Mutating a minibinder against a snaclec-like protein

The target was snaclec agkicetin-C subunit beta-like, from Labridae.

Target sequence, possibly a single domain of the protein: MEAVLVKENKTWEEALEYCRDRQSDLVSLMFEAAQKEVLKISNNSQTAQVWTGLRNLADSWLWVDGEKMMYQAWKGDEMPRCPALRHRCGALLPKEGRWESWDCTKKLNFVCHKFGGGN

Starting minibinder sequence: MVFRLSEEQYEELLRLREELADENSNKEENAEKIEEFLENLPAEFSPRSKREVRRLLEMYEGKSPEKRREIVDFFLWLFGRRPPDR

Structure prediction before any mutation:
Amino acid sequence: MEAVLVKENKTWEEALEYCRDRQSDLVSLMFEAAQKEVLKISNNSQTAQVWTGLRNLADSWLWVDGEKMMYQAWKGDEMPRCPALRHRCGALLPKEGRWESWDCTKKLNFVCHKFGGGN
Amino acid sequence: MVFRLSEEQYEELLRLREELADENSNKEENAEKIEEFLENLPAEFSPRSKREVRRLLEMYEGKSPEKRREIVDFFLWLFGRRPPDR
């Protein structure tokens, strides 16, 4: 298993630093199987949402680990095109299996995965 | 291992920040400057991180100067340096 739920409440940036200090990254949900695995792990979270590697940068959504965004599971079935100024980070809702933009300064549990995934 | 830019690399990225945000800048010249900067990054900087930086820089086309500066400020943070004030 390369994905780990961290039951510590951190902002998105603090969570990214935590993962990268441990030679991992905030999780990317690049296909449905990866999402299902992460949902199982996230069932134990202490917060209603968990941080992922989703980041909005200059009005574009990306996975911070560099994975290509091919699979999407946005709540409401629509990618947020102009998120609110502070809602530039993507959280997973474990109970719904969906993503939403959220305030990057909120402290949530988060999921790291091993750095260097993919080919 | 967290990559940190040398002082010289940090200053180069700051110069790029202004050049890339210039709306009169040449698209092909900007791509060459980005490529050169990426090639000069230390080997410890993971290949995935270099692809991420390249992809983000390629997305800056069609962005306002303010949005282009946001992209470079993210790179500054990602490389372990604070973005400049403003």

All structures and binding changes described here were predicted by computation, not observed in experiments.

The first candidate carried the binder mutations E18D+P84L, and their predicted effect was to leave binding about as it was. Neither E18, in helix 1, nor P84, in a loop, had been in steady contact with the target, which may explain the indifference. The mutant's placement on the target was uncertain, and the starting sequence remained the working design.

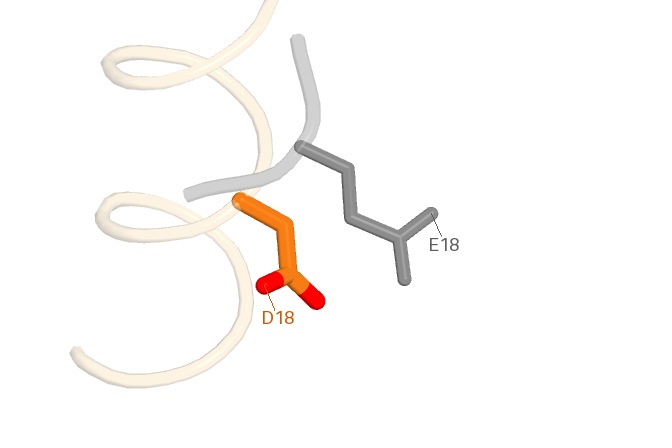
The E18D site, with the old side chain gray and the new one orange; target residues, blue in the close-ups, are too distant to appear here. The close-ups each come from a single predicted structure, whose polar contacts are dashed; the text goes by what most predictions agree on, which may be fewer bonds.

For predicted binding to the target, L56G+K63R+K67H was harmful. The binder's K67, in helix 4, had rested against target A58 and formed a salt bridge with target D59, while its L56 and K63 only grazed the surface. No reliable complex emerged for the mutant. A mostly uncharged histidine could have lost the salt bridge, or glycine could have loosened helix 3.

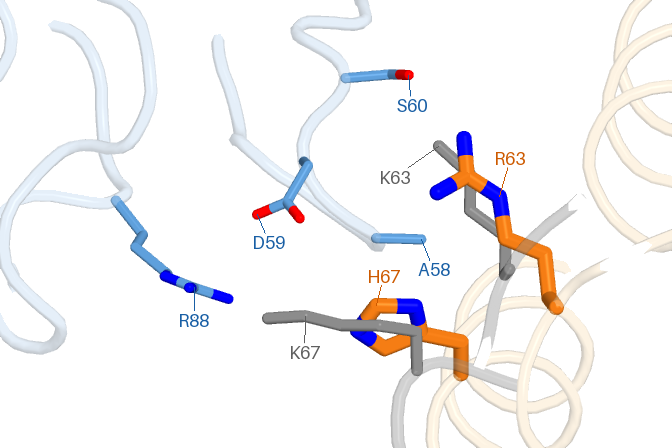
K67H and K63R beside target A58, D59, S60 and R88.

With L56N+F74A in the binder, the complex was expected to be less stable. F74, in binder helix 4, had lain against target R55 and L57, and L56, in helix 3, had brushed that same leucine. The new contacts could not be established, but cutting an aromatic ring back to a methyl group plausibly removed useful nonpolar surface. The polar asparagine may have added to the loss.

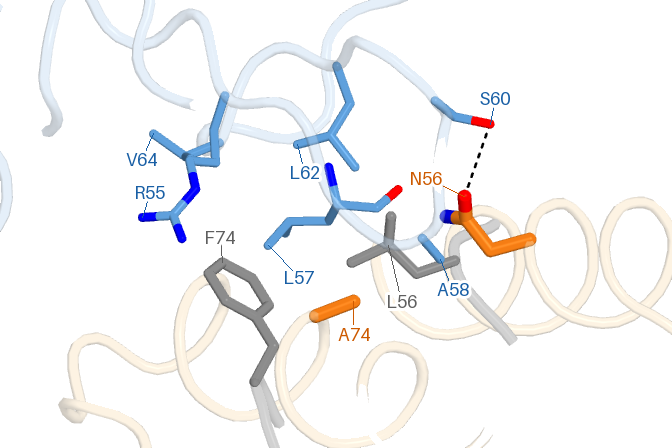
F74A and L56N with target R55, L57, A58, S60, L62 and V64.

What I71P did to modelled binding was weaken it. I71 had packed from binder helix 4 onto target L57 and A58, whereas the proline variant could not be placed with confidence. Proline lacks the backbone hydrogen bond donor that a helix needs, so it may have distorted the helix as well as giving up the isoleucine's packing.

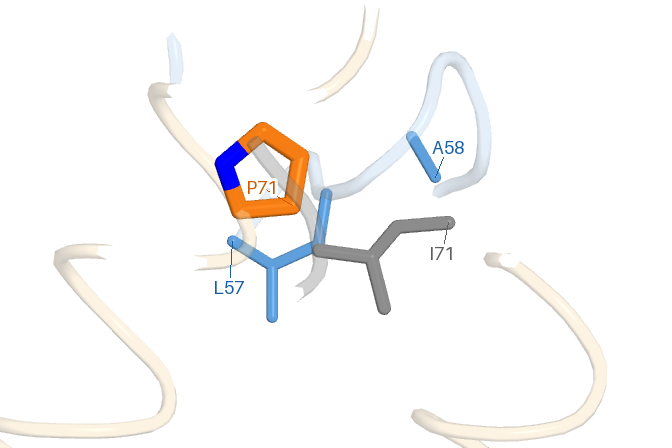
I71P next to target L57 and A58.

The combination L56I+M59Q+L78W was detrimental to computed binding. The binder's M59, in helix 3, had leaned on target L62, and its L56 and L78 had lightly touched target L57 and R20, respectively. A bulky tryptophan might have crowded helix 4 against the target, but without a dependable model of the new complex, no single mutation could be blamed.

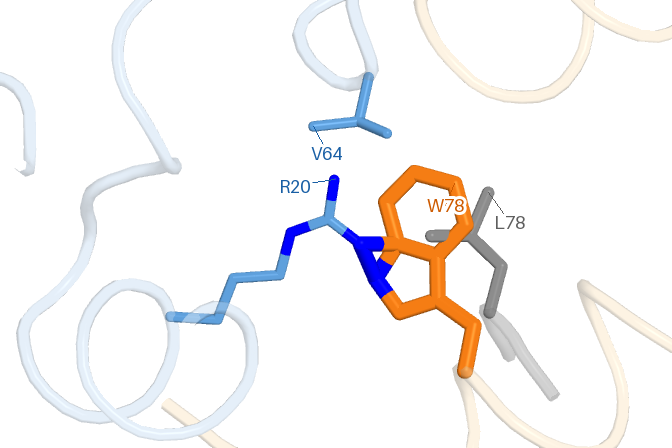
L78W with target R20 and V64.

Once the binder acquired I71R, the predicted complex was less stable. This put a long, charged side chain where isoleucine had met the nonpolar target residues L57 and A58. Its contacts remained uncertain, but arginine is comfortable in helices, so the result suggested that the side chain at binder position 71 mattered in its own right.

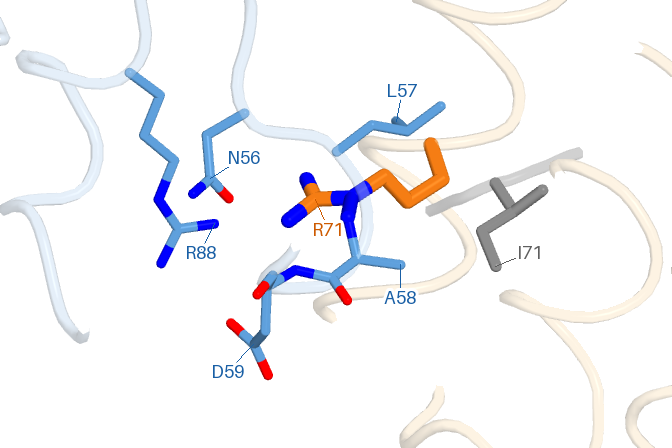
I71R among target N56, L57, A58, D59 and R88.

The predicted effect of V2H+E52Q was to strengthen binding, and this candidate became the working design. In binder helix 3, E52 had formed a salt bridge with target R20. Q52 instead hydrogen bonded to target D25 and the backbone of V64, and packed against D65. A neutral amide can donate hydrogen bonds and sit among acidic groups that would repel glutamate, a likely reason for the gain, although E52Q was not tested alone.

In the binder's N-terminal loop, V2 had skimmed target D21, and H2 made no lasting contact. Elsewhere, binder K63 gained a hydrogen bond to target S60, and binder E70 lost its salt bridge with target R88.

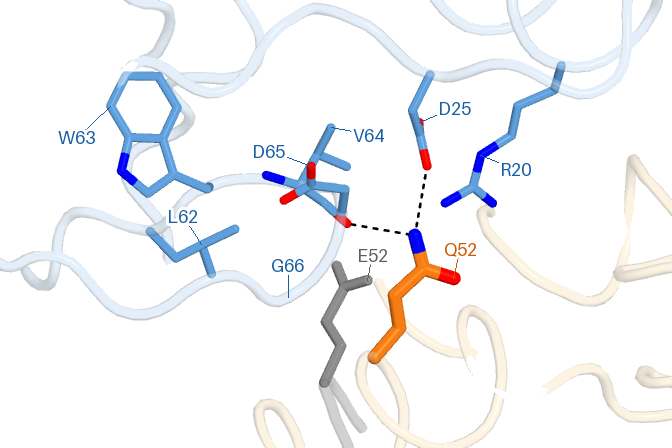
E52Q with nearby target residues, including R20, D25, V64 and D65.

For binding in the model, Q52Y+M59Y+I71E was very harmful. It removed the binder's newly acquired amide, put a rigid ring where methionine had met target L57 and L62, and brought a negative charge to the site facing target L57 and A58. Any of these could have been costly, and no trustworthy arrangement of the complex was available to distinguish them.

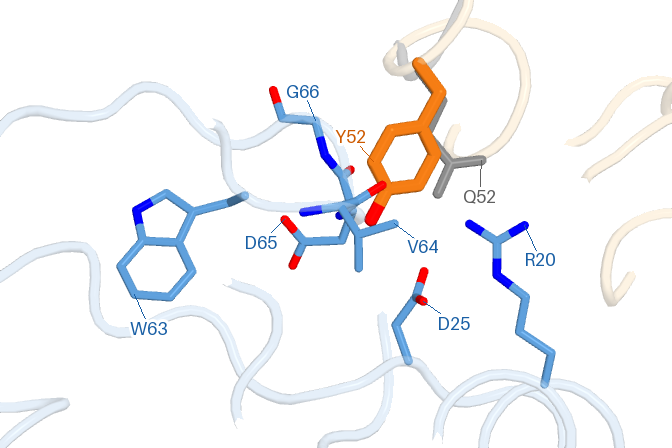
Q52Y, with the variant laid onto the earlier design's pose, near target R20, D25, V64 and D65.

Given Q52K+K67H+F74I, the complex was expected to be far less stable. The binder's Q52 had bonded to target D25, its K67 had paired with target D59, and its F74 by now covered target W12, R55, L57 and V64. The replacements could not be located reliably. Disturbing polar and nonpolar anchors together probably accounted for the size of the loss.

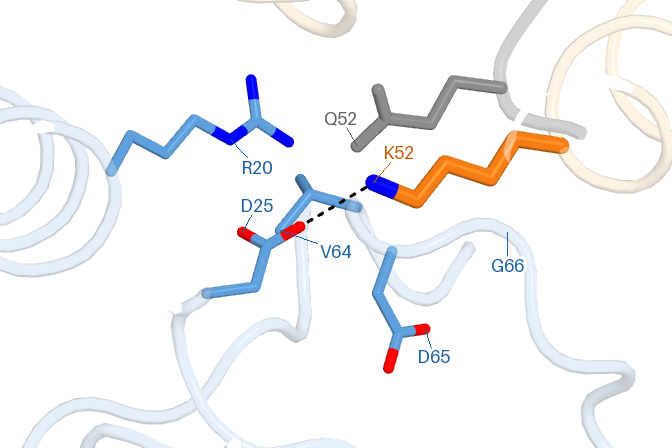
Q52K with target R20, D25, V64, D65 and G66.

What P42K did to predicted binding was strengthen it, and the mutation was carried forward. Position 42, in binder helix 2, had no steady target contact as either proline or lysine. However, binder H2 now lay against target R20 and hydrogen bonded to it and to the backbone of target S24. The benefit therefore seemed indirect, perhaps a small adjustment of the fold that repositioned the N-terminal loop.

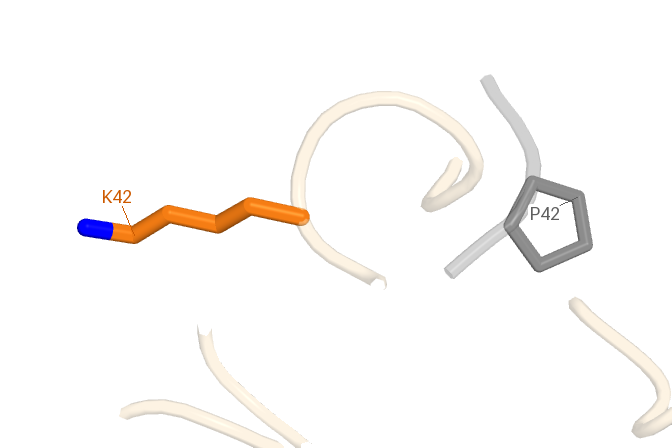
P42K, with the old binder laid onto the new pose and no target residue near enough to draw.

To computed binding, F79V was severely damaging. The binder's F79, in helix 4, had only brushed target R20, and valine had no persistent contact. The losses spread further: binder H2 gave up its hydrogen bonds to target R20 and S24, and binder L78 no longer packed against R20. The large ring apparently supported other binder residues in their binding positions, a role that its own slight contact concealed.

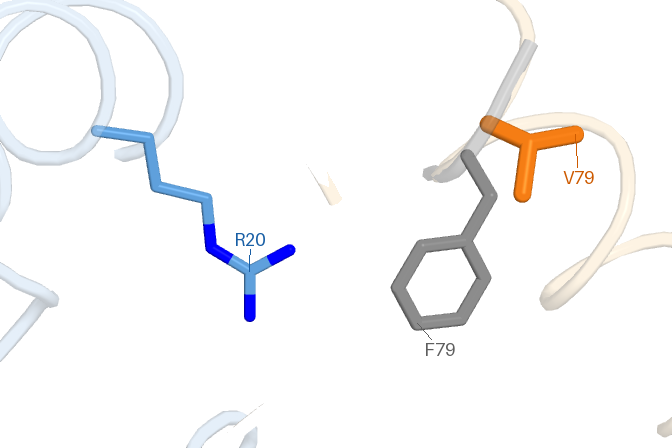
F79V near target R20.

When the binder took on K63R+K67R+F74K, the modelled complex was much less stable. The binder's K63 had hydrogen bonded to target A58 and S60, and its K67 had paired with target D59. Arginine preserved the charge at both sites, whereas F74K put a charge where a ring had covered target W12, R55, L57 and V64. That made F74K the likeliest cause, though it was not isolated and the new geometry was unresolved.

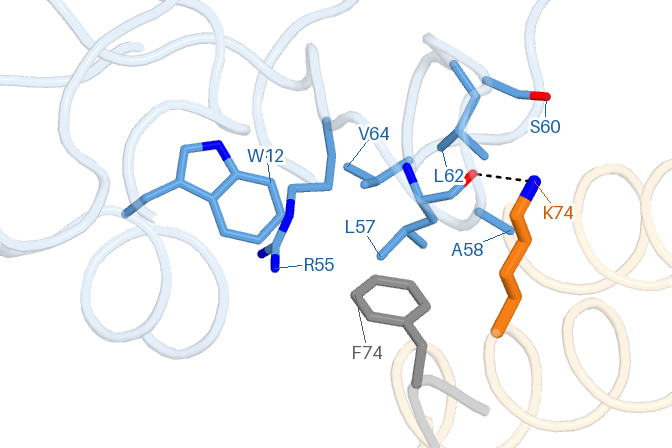
F74K with surrounding target residues, including W12, R55, L57 and V64.

The computed effect of N40R+M59V+K67Q was to strengthen binding, and all three mutations entered the working design. Binder position 40, in helix 2, had no steady contact before or after. M59 had touched target L57, S60 and L62, while the smaller valine met only S60. Binder Q67 kept the packing on target A58 and replaced the salt bridge to target D59 with a hydrogen bond. These contacts did not readily explain the gain, but they suggested that neither the methionine nor the charge was essential.

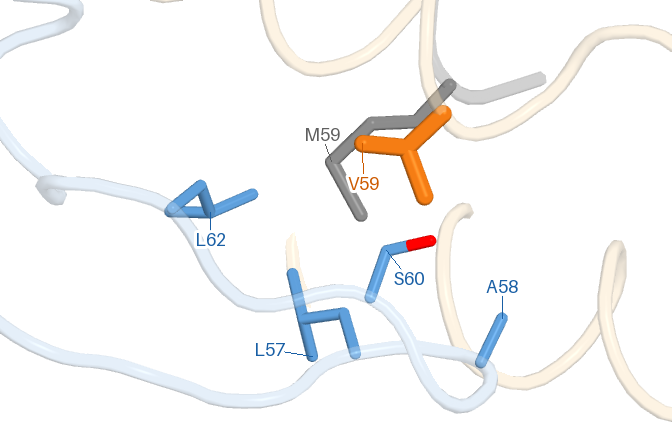
M59V with target L57, A58, S60 and L62.

For predicted binding, M1S+E11Q+N30A was beneficial, and this candidate became the working design. At the binder's N terminus, M1 had packed against target Q23, which serine barely reached. Binder positions 11 and 30, in helices 1 and 2, made no steady target contact in either form. The contacts offered no explanation for the improvement.

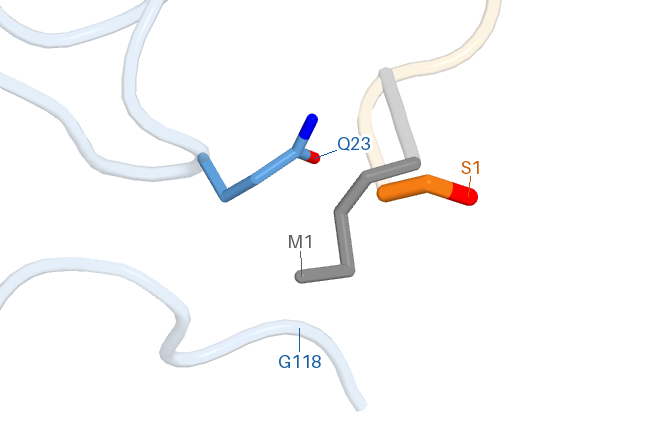
M1S beside target Q23 and G118.

With R48S+R82A+R86Y, the complex was expected to be about as stable as before, and the mutations were not kept. In binder helix 3, R48 had hydrogen bonded to the backbone of target Q23, whereas serine merely grazed target D65. R86Y removed a salt bridge to target E13, and binder loop position 82 had no steady contact either way. Polar contacts can be worth little when water competes for them, which may have been the case here.

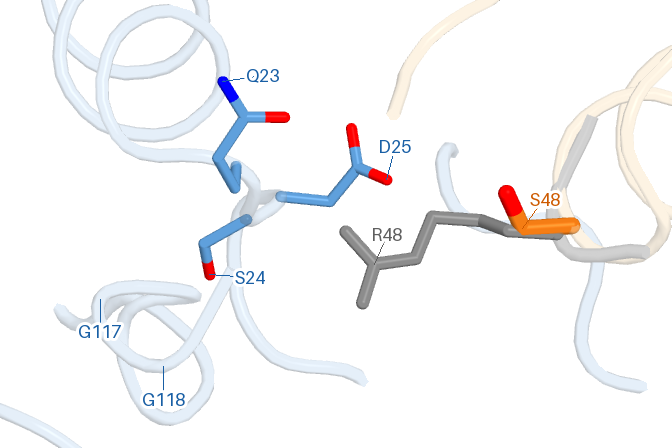
R48S with target Q23, S24, D25, G117 and G118.

What S1Q+P47A+Q67K did to modelled binding was weaken it. Binder Q1 lost the faint contact with target Q23, and position 47, in helix 3, remained without a steady partner. Lysine at binder position 67 kept the packing on target A58 and restored the salt bridge with D59. The result was consistent with a preference for glutamine there, but both exchanges between these residues came with other mutations. Regaining a salt bridge evidently did not guarantee a better design.

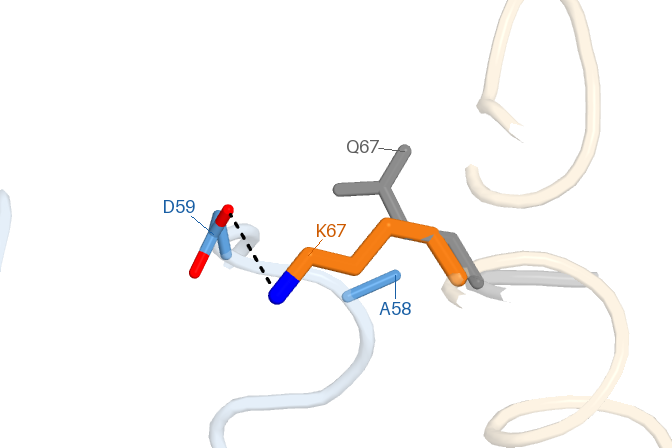
Q67K next to target A58 and D59.

For computed binding to the target, E36R was inconsequential, and it was not adopted. The mutation reversed a charge in binder helix 2, but neither glutamate nor arginine held a contact with the target. The site was presumably too remote for its charge to matter.

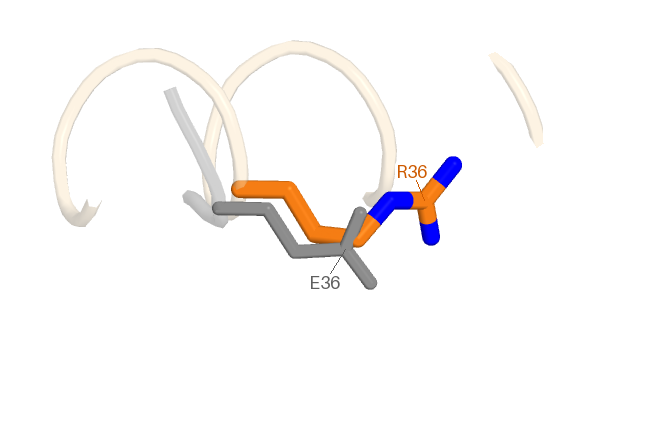
E36R, with no target residue close enough to be shown.

After the binder acquired F74L, the predicted complex was far less stable. Phenylalanine had spanned target W12, R55, L57 and V64, but leucine reached only L57, and binder R51 lost its hydrogen bond to the backbone of target D65. New packing of binder I71 on target L57 and a hydrogen bond from the binder's L78 backbone to target R20 did not compensate. This single mutation implied that hydrophobicity alone was insufficient and that the patch needed the breadth of the ring.

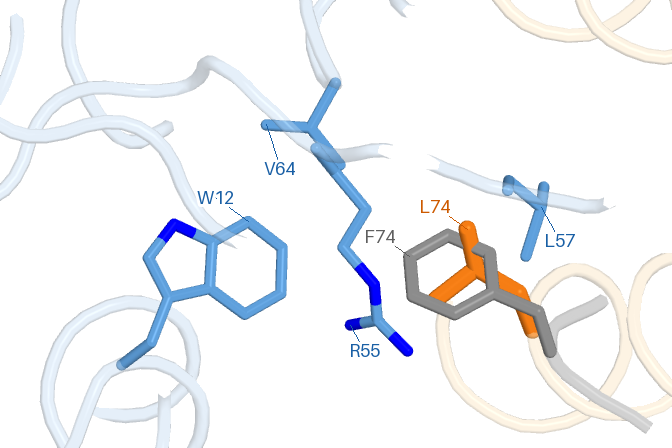
F74L with target W12, R55, L57 and V64.

E18D+P84L was tried again, now on the current working design, and its predicted effect was to leave binding essentially unchanged. Neither the helix 1 site nor the loop site of the binder engaged the target steadily, before or after mutation. The pair was again set aside.

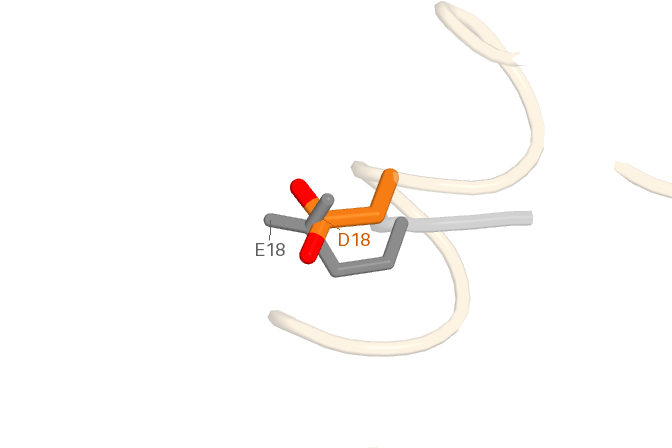
E18D, with no target residue within drawing distance.

The best design overall thus carried M1S+V2H+E11Q+N30A+N40R+P42K+E52Q+M59V+K67Q. It was predicted to bind far better than the starting design, and its interface was modelled with confidence.

Final minibinder sequence: SHFRLSEEQYQELLRLREELADENSNKEEAAEKIEEFLERLKAEFSPRSKRQVRRLLEVYEGKSPEQRREIVDFFLWLFGRRPPDR

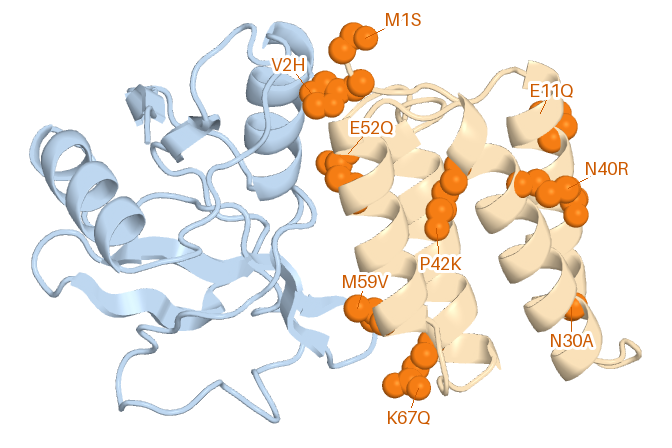
The whole final complex, with the target pale blue, the binder pale orange and the side chains that differ from the start as orange spheres.

The predictions favored a binder that presented a nonpolar face of helix 4 to this target. The clearest preference was for phenylalanine at position 74, across target W12, R55, L57 and V64. Beside it, position 71 suited a nonpolar, helix-compatible residue such as isoleucine against target A58, and F79 seemed to provide indirect support. Binder W77 lay on target E13, L16 and E17, binder L78 on target R20, and binder E70 on target L57, although none was tested alone.

Around that face, the favored designs made polar contacts. Binder Q52 offered a neutral amide to target D25 and the V64 backbone, binder H2 met target R20 and S24, and binder K63 and Q67 engaged the target loop from A58 to S60. The binder's R51 and R55, never mutated, lay along target D65 to K68, and a small valine sufficed at binder position 59.

The predictions argued against shrinking the binder's F74 or F79 and against proline or arginine at position 71. Less directly, they disfavored glutamate at 71, lysine at 74, and charged or bulky replacements for Q52. Salt bridges to target R20, D59 and E13 appeared dispensable, so the modelled preference was for well-supported aromatic packing bordered by hydrogen bonds.